# Reshaping a minibinder against chloramphenicol acetyltransferase

Picture a surface of strands and adjoining loops, with hydrophobic patches scattered across it, an aspartate on one loop and a lysine on another. That was the part of chloramphenicol acetyltransferase from Vibrio anguillarum covered by our helical, 73-residue minibinder. All the structures and binding effects we will discuss were computed, not measured.

The target sequence: MEFRLVDLKTWKRKEYFTHYFESVPCTYSMTVKLDITTIKTGKAKLYPALLYAVSTVVNRHEEFRMTVDDEGQIGIFSEMMPCYTIFQKDTEMFSNIWTEYIGDYTEFCKQYEKDMQQYGENKGMMAKPNPPVNTFPVSMIPWTTFEGFNLNLQKGYGYLLPIFTFGRYYEENGKYWIPLSIQVHHAVCDGFHTCRFINELQDVIQSLQNHGGDEE

The starting binder: QTWEERLATDSPDYKQYLKVLKEFMEEVEREGKKFDSFDDKFDDFVKFWKKNSNGVKFSIITLYNLFVRFALF

A model of the two together, with the target as the first chain:
């Protein structure tokens, strides 16, 4: 993993970044439903498929990998990986696991299963130790569906990375749907960037049927 | 030493952060601490970090970025 500083002299977004980071700090959330019929009718497991798909699109677009260093300089992680919630039924508490991003879907799912086998029953917020710095949060709240979800961070402290929340999937008109809320900072993401992310995420999800079924 | 080098998983600075974060989370659980918001919990962590950092310094933005990963539901 590499952290590359943005050259402010050449950055086309400099004026917009300064406006939304310094003058009018602004985050927003967008809630959509994703067609996951391809996953649900295939052999793929839902959560690792969603984690792979989200991570794949994050790793395509620099606006979802930006942060500010200790000297106030904006930079971009070369690659990111998900830090995701798992629910511990016996305590009714959640824990966090992280899984290295691997561009090959099958290999990512194998790594996810290894992490779940080794850490899935560990208690506490940090079920898998030593999370790398290049992680982004994913939450799964599968007990109800939602049409809107907003995470309110009162101060926000200049956090620029995206936050993802999935709800309970449902069946409607022969298709399977899952709600997703994405929260972004307007300093790095306009509506165009967020909508492009969602549309590409849908495309990645639909492509997974071709990767997940071959065990022979 | 660069900012990303200080945050490598084998870095002494990052190991100190993870140690202090773990100790904070254990204290919150042990004492049954309650917070009005996520950012109020983070503010309490910053106070705890200042007492327990062993001279390691990170900006509030860095501390927050690292903290967000574990405090969502």
């Amino acid at each position: 993993m590499e952290f590359r500083l943005v050259d402010l002299k050449t950055w086309k977004r400099k004026e917009y970044f300064t406006h939304y980071f310094e003058s009018v700090p602004c985050t927003y959330s967008m809630t959509v439903k994703l067609d996951i019929t391809t996953i649900k009718t295939g052999k793929a497991k839902l959560y690792p498929a969603l984690l792979y798909a989200v991570s794949t699109v994050v790793n395509r677009h620099e606006e979802f990998r930006m942060t500010v260093d200790d000297e106030g300089q904006i930079g971009i992680f070369s690659e990111m990986m998900p830090c995701y919630t798992i629910f511990q039924k016996d305590t009714e508490m959640f824990s966090n696991i992280w899984t290295e991003y691997i561009g090959d879907y099958t290999e990512f799912c194998k790594q996810y299963e290894k992490d779940m086998q080794q850490y899935g029953e560990n208690k506490g917020m940090m079920a898998k130790p030593n999370p790398p710095v290049n992680t982004f949060p994913v939450s799964m709240i599968p007990w109800t569906t939602f049409e809107g979800f907003n995470l309110n961070l009162q101060k926000g402290y200049g956090y620029l990375l995206p936050i993802f929340t999935f709800g309970r999937y449902y069946e409607e008109n022969g298709k399977y749907w899952i709600p997703l809320s994405i929260q972004v900072h307007h300093a790095v993401c306009d509506g165009f960037h967020t909508c492009r992310f969602i549309n590409e995420l849908q495309d990645v999800i639909q492509s997974l049927q071709n990767h997940g079924g071959d065990e022979e | 030493q660069t900012w990303e080098e200080r945050l490598a998983t084998d870095s002494p600075d990052y190991k100190q952060y993870l140690k202090v974060l773990k100790e904070f989370m254990e204290e919150v659980e042990r004492e049954g601490k309650k917070f009005d918001s996520f950012d109020d919990k983070f503010d309490d962590f910053v106070k705890f970090w200042k007492k327990n950092s062993n001279g390691v310094k990170f900006s509030i933005i860095t501390l927050y970025n690292l903290f967000v990963r574990f405090a969502l539901f």

Each step made substitutions in the current lead, the best design up to that point. Residues belong to the binder unless I call them the target's.

## Step 1: Leu7Lys

We began in the first helix, where Leu7, resting against target Val133, became lysine. With that substitution in place, the binder was predicted to bind far worse.

Lys7 found no lasting partner, and Trp3 slipped off target Thr67, Asp69 and Asp70. A charge probably suited this hydrophobic spot poorly and unsettled the helix's placement.

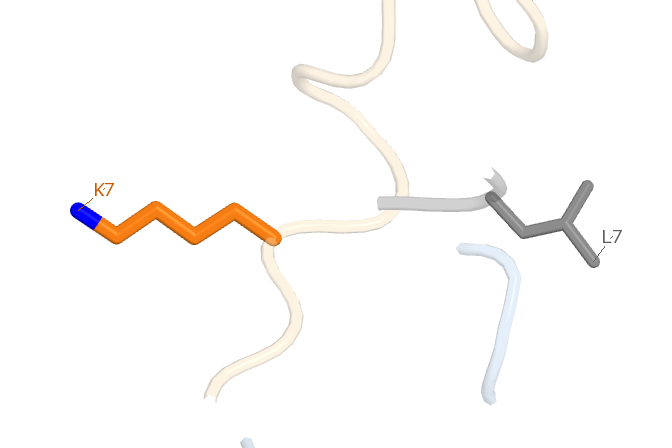
Leu7Lys, with the old binder laid onto the new pose, the old side chain gray and the new orange; target residues, otherwise blue, were too distant to draw. Throughout, dashed lines are the polar contacts of just the one model drawn; some don't hold up in repeat predictions, and the text doesn't count them.

## Step 2: Trp3Phe, Thr9Pro, Ile61Arg, Ala71Val

Trp3 lay across target Phe3, Thr67, Asp69, Asp70 and Phe77. Thr9 touched target Pro132, Ile61 met target Val68, and Ala71 grazed target Met125. For this variant, predicted binding deteriorated.

The phenylalanine reached only target Phe3 and Asp69, and Pro9 lost contact, while Arg61 and Val71 kept the old partners. The smaller ring may have contributed to the loss.

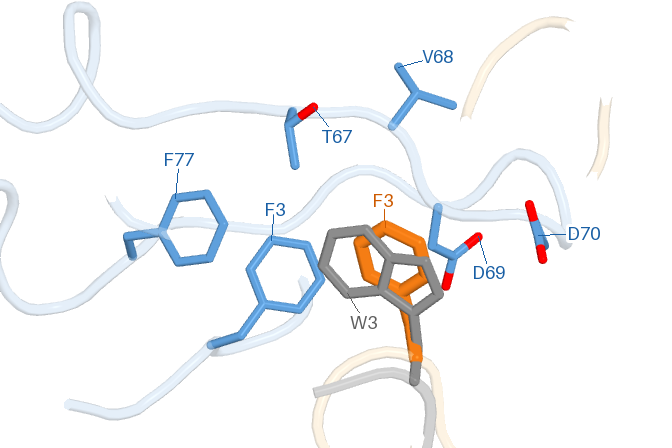
Trp3Phe beside target Phe3, Thr67, Asp69, Asp70 and Phe77.

## Step 3: Arg6Asn, Leu7Trp, Ser59Glu, Val68Tyr

Arg6 formed a salt bridge with target Asp70, to which Ser59 hydrogen-bonded. Leu7 touched target Val133, and Val68 touched target Tyr159. Given these substitutions, modelled binding dropped sharply.

No reliable bound arrangement emerged. Removing a positive charge near target Asp70 while adding a negative one was a possible cause.

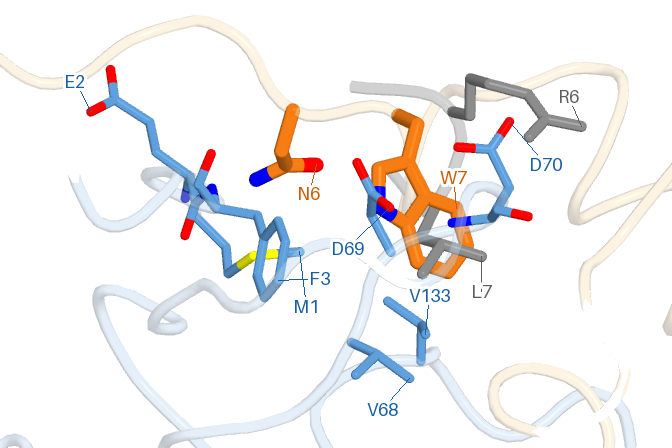
Leu7Trp and Arg6Asn near target Phe3, Asp70 and Val133, with the old binder laid onto the new pose.

## Step 4: Phe42Leu, Ser59His, Tyr64Gln, Val68Trp

Phe42 and Tyr64 both leaned on target Tyr157, Tyr64 and Val68 on target Tyr159, and Ser59 bonded to target Asp70. With all four replaced, the binder was expected to bind much worse.

Trp68 spread over target Lys155, Gly156 and Tyr159, but Leu42 lost contact, Gln64 only brushed target Lys155, and His59 hydrogen-bonded through its backbone alone. The added bulk apparently could not offset those losses.

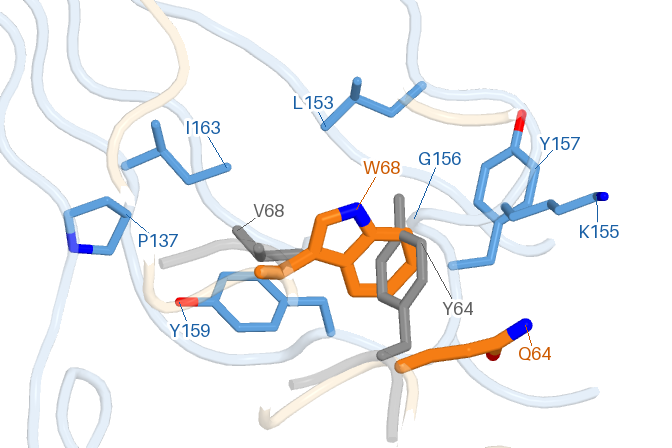
Val68Trp and Tyr64Gln among target Lys155, Gly156, Tyr157 and Tyr159.

## Step 5: Phe42Leu, Asp43Tyr, Thr62His, Phe73Leu

Phe42 touched target Tyr157, Asp43 paired with target Lys155, and Thr62 bonded to target Asp70. Phe73 nestled against target Ile141, Phe149 and Leu151. For this variant, computed binding deteriorated severely.

The binder could not be placed with confidence, perhaps because several separate attachments changed together. The starting design remained the current lead.

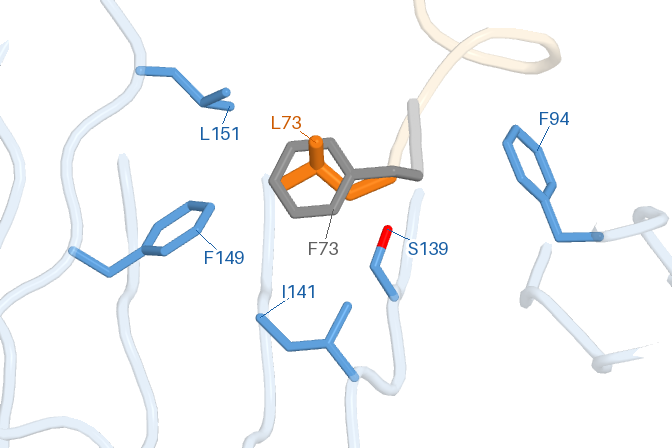
Phe73Leu near target Ile141, Phe149 and Leu151.

## Step 6: Glu4Ala, Thr9Val, Lys51Glu, Ile61Leu

Glu4 touched target Phe3, Thr9 target Pro132, and Ile61 target Val68; Lys51, in the third helix, had no regular partner. Given these substitutions, predicted binding rose, and this became the current lead.

The new residues kept the same partners. Elsewhere, Leu21 reached target Met125, and Asp39 and Phe42 shifted their packing from target Tyr157 to target Lys155. Nonpolar side chains may have suited positions 4 and 9, but the contacts singled out no cause.

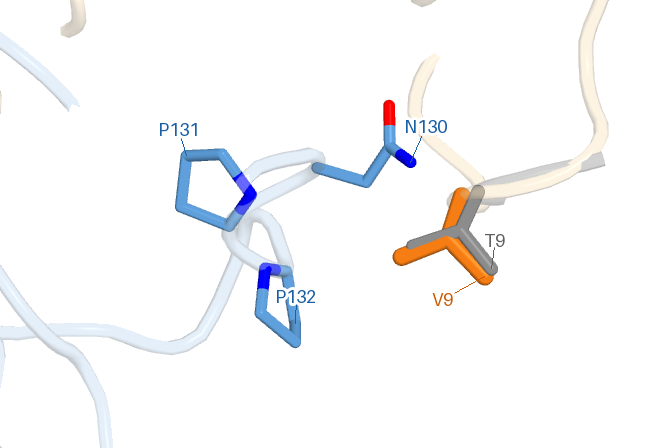
Thr9Val beside target Asn130, Pro131 and Pro132.

## Step 7: Gln1Met, Tyr17Phe, Ile60Glu, Asn65Gln

Of these, only Asn65, in the fourth helix, consistently engaged the target, bonding to its Gly158 backbone and touching its Tyr159. With the substitutions in place, the binder was predicted to bind slightly better, and all four were carried forward.

Gln65 hydrogen-bonded to target Thr67 and the backbone of target Val68, while Glu60 just reached target Lys155. Glutamine's extra length may have helped, though it was not tested alone.

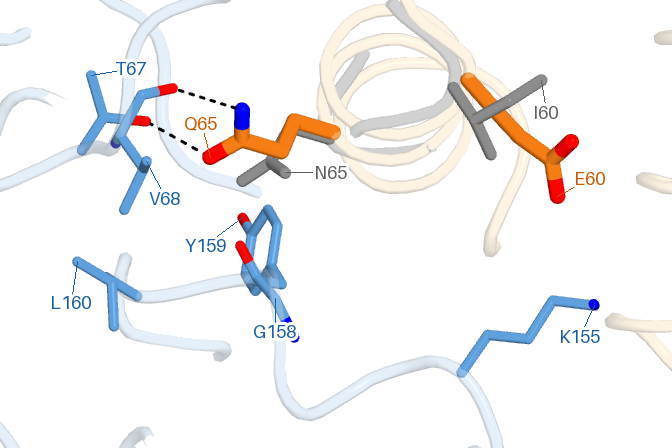
Asn65Gln and Ile60Glu with target Thr67, Val68, Lys155 and Tyr159.

## Step 8: Leu18Ser, Asp39Glu, Gln65Thr, Val68Met

Leu18 covered target Asn130 and Pro131, and Asp39 bonded to the backbone of target Gln154 and Lys155. Gln65 held its new bonds and, like Val68, touched target Tyr159. For this variant, modelled binding deteriorated greatly.

Glu39 kept the backbone bonds, and Met68 added target Leu153 and Ile163. However, Thr65 lost the glutamine's hydrogen bonds, and Ser18 traded packing for a bond to target Asn130. These shorter side chains seemed the likelier culprits.

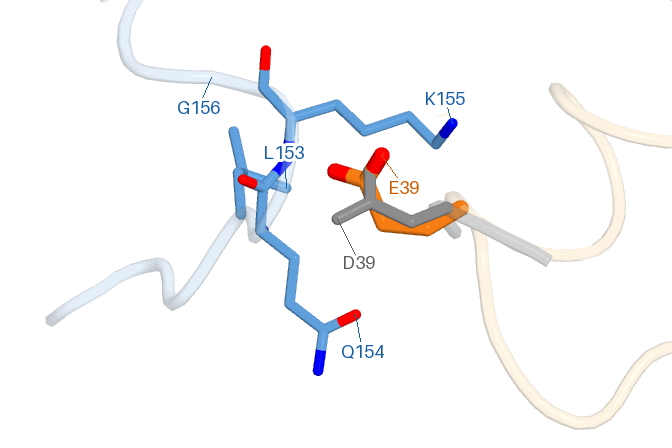
Asp39Glu alongside target Leu153, Gln154, Lys155 and Gly156.

## Step 9: Met25Glu

In the second helix, Met25 lay against target Met125. Given glutamate there, predicted binding dropped.

Glu25 still touched that methionine, so the likely trouble was chemistry: a carboxylate gives up favorable interactions with water when pressed against a nonpolar neighbor.

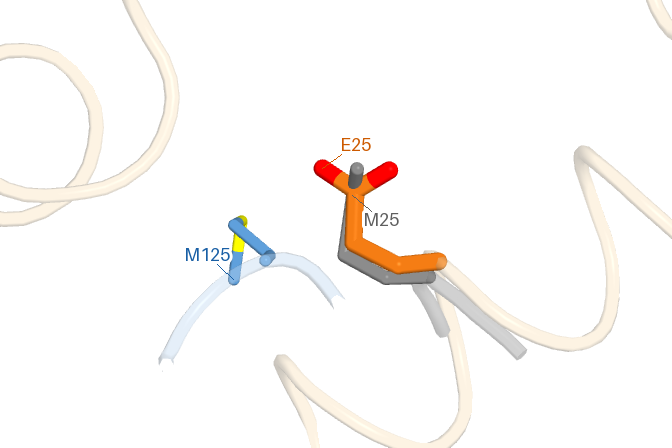
Met25Glu next to target Met125.

## Step 10: Trp3Arg

Trp3 still stretched across the target patch that included Phe3, Thr67 and Phe77. With arginine in its place, the binder was expected to bind far worse.

Arg3 formed salt bridges with target Asp70 and Glu71 but left both aromatic rings. Arg6 lost its own bridge, and Leu7 left target Val133. New charge pairs apparently could not replace tryptophan's broad packing.

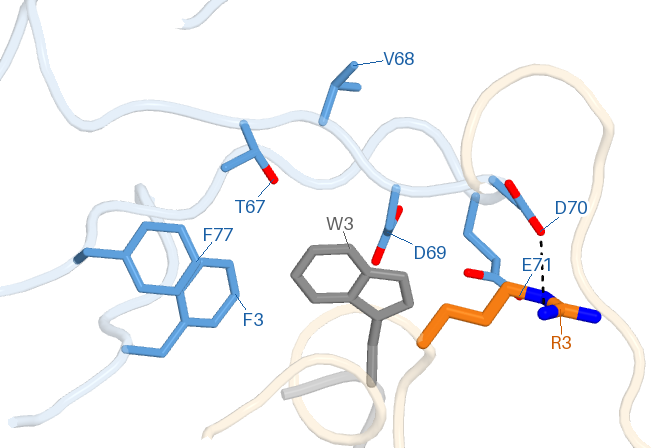
Trp3Arg among target Phe3, Asp69, Asp70, Glu71 and Phe77.

## Step 11: Trp3Leu, Arg69Val, Phe70Tyr, Ala71Phe

Trp3 occupied that same patch, and Arg69 bonded to the backbone of target Val133. Phe70 sat against target Cys83, Met126 and Pro131, while Ala71 skimmed target Met125. For this variant, computed binding deteriorated steeply.

There was no trustworthy complex to inspect. Losing tryptophan was a plausible cause, as was crowding at positions 70 and 71.

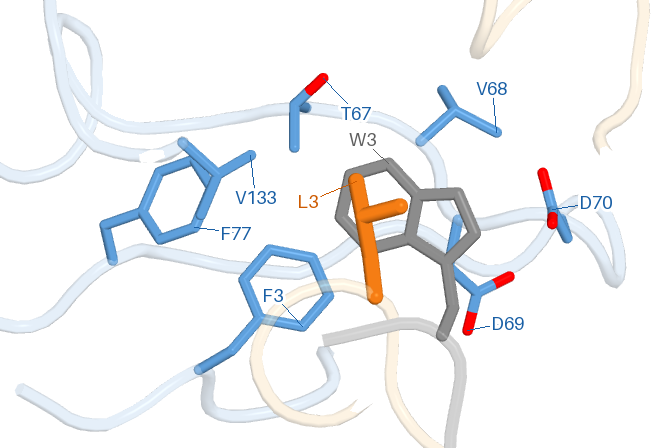
Trp3Leu near target Phe3, Thr67, Asp70 and Phe77.

## Step 12: Ala4Glu, Lys15Gln, Lys22Glu, Leu61Ile

Ala4 touched target Phe3, and Leu61 touched target Val68 and Gly158; neither second-helix lysine had a stable partner. Given these substitutions, predicted binding stayed about level, and the current lead stood.

Glu4 bonded to the backbone of target Phe3, and Gln15 to target Asn130. Glu22 grazed target Met125, while Ile61 lost target Gly158. Gains and losses may have cancelled.

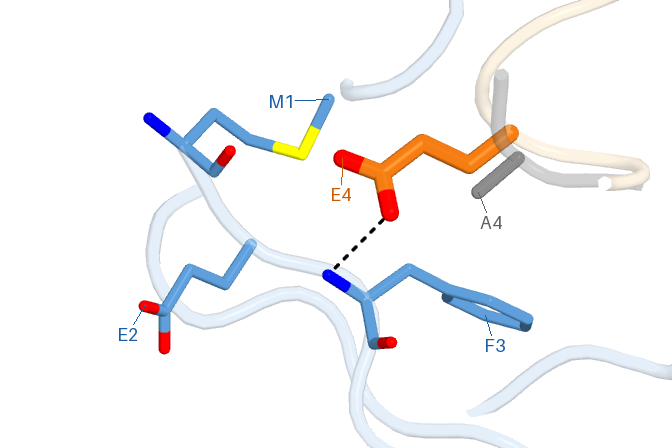
Ala4Glu beside target Met1, Glu2 and Phe3.

## Step 13: Leu7Val, Met25Ile, Arg69Lys, Ala71Val

Leu7 and Arg69 engaged target Val133, while Met25 and, faintly, Ala71 touched target Met125. With these replaced, the binder was predicted to bind about equally well, so the current lead stayed.

Val7, Ile25 and Val71 packed against the same partners, and Lys69 bonded to the backbone of target Val133 and Thr135. Preserving each side chain's character probably explained the tolerance.

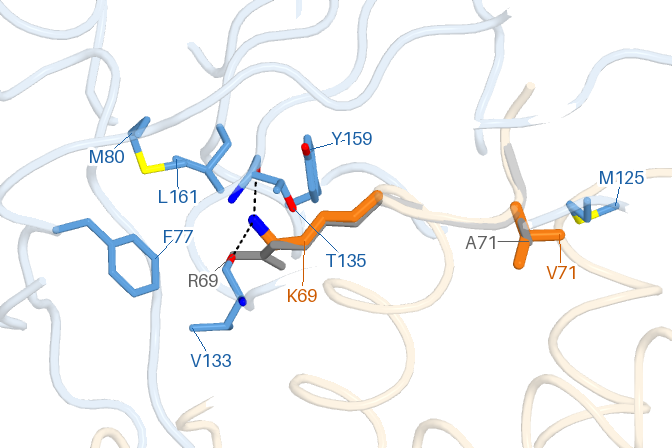
Arg69Lys and Ala71Val with target Met125, Val133 and Thr135.

## Step 14: Lys15Gln

Lys15, which had no lasting hold on the target, now changed alone. For this variant, modelled binding improved slightly, and the substitution was kept.

Gln15 hydrogen-bonded to target Asn130, and Glu60 formed a salt bridge with target Lys155. The amide's bond plausibly gave a small benefit that the accompanying substitutions had masked in step 12.

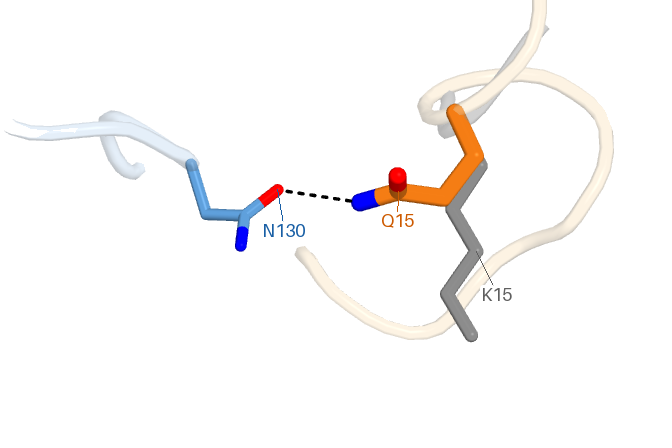
Lys15Gln beside target Asn130.

## What this target wanted

The best design came from step 14 and was predicted to bind far better than the start. It carried Gln1Met, Glu4Ala, Thr9Val, Lys15Gln, Tyr17Phe, Lys51Glu, Ile60Glu, Ile61Leu and Asn65Gln.

Its sequence: MTWAERLAVDSPDYQQFLKVLKEFMEEVEREGKKFDSFDDKFDDFVKFWKENSNGVKFSELTLYQLFVRFALF

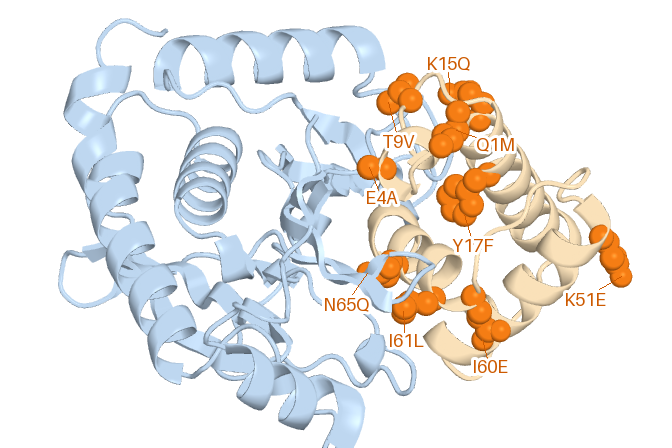
The whole final complex, with the target pale blue, the binder pale orange and side chains that differ from the start as orange spheres.

So what should you take away? The predictions favored tryptophan at position 3, and nonpolar side chains at 7 and 25 against target Val133 and Met125. Leu18, Tyr64, Phe70 and Phe73 supplied further packing, although they were only ever changed in groups.

Around that packing, the favored designs offered Arg6, Ser59 and Thr62 to target Asp70, acidic residues at 39, 43 and 60 to the target's Lys155 loop, hydrogen-bonding glutamines at 15 and 65, and a basic residue at 69. The predictions argued against replacing the tryptophan, putting charges on hydrophobic contacts, or stripping several polar contacts at once.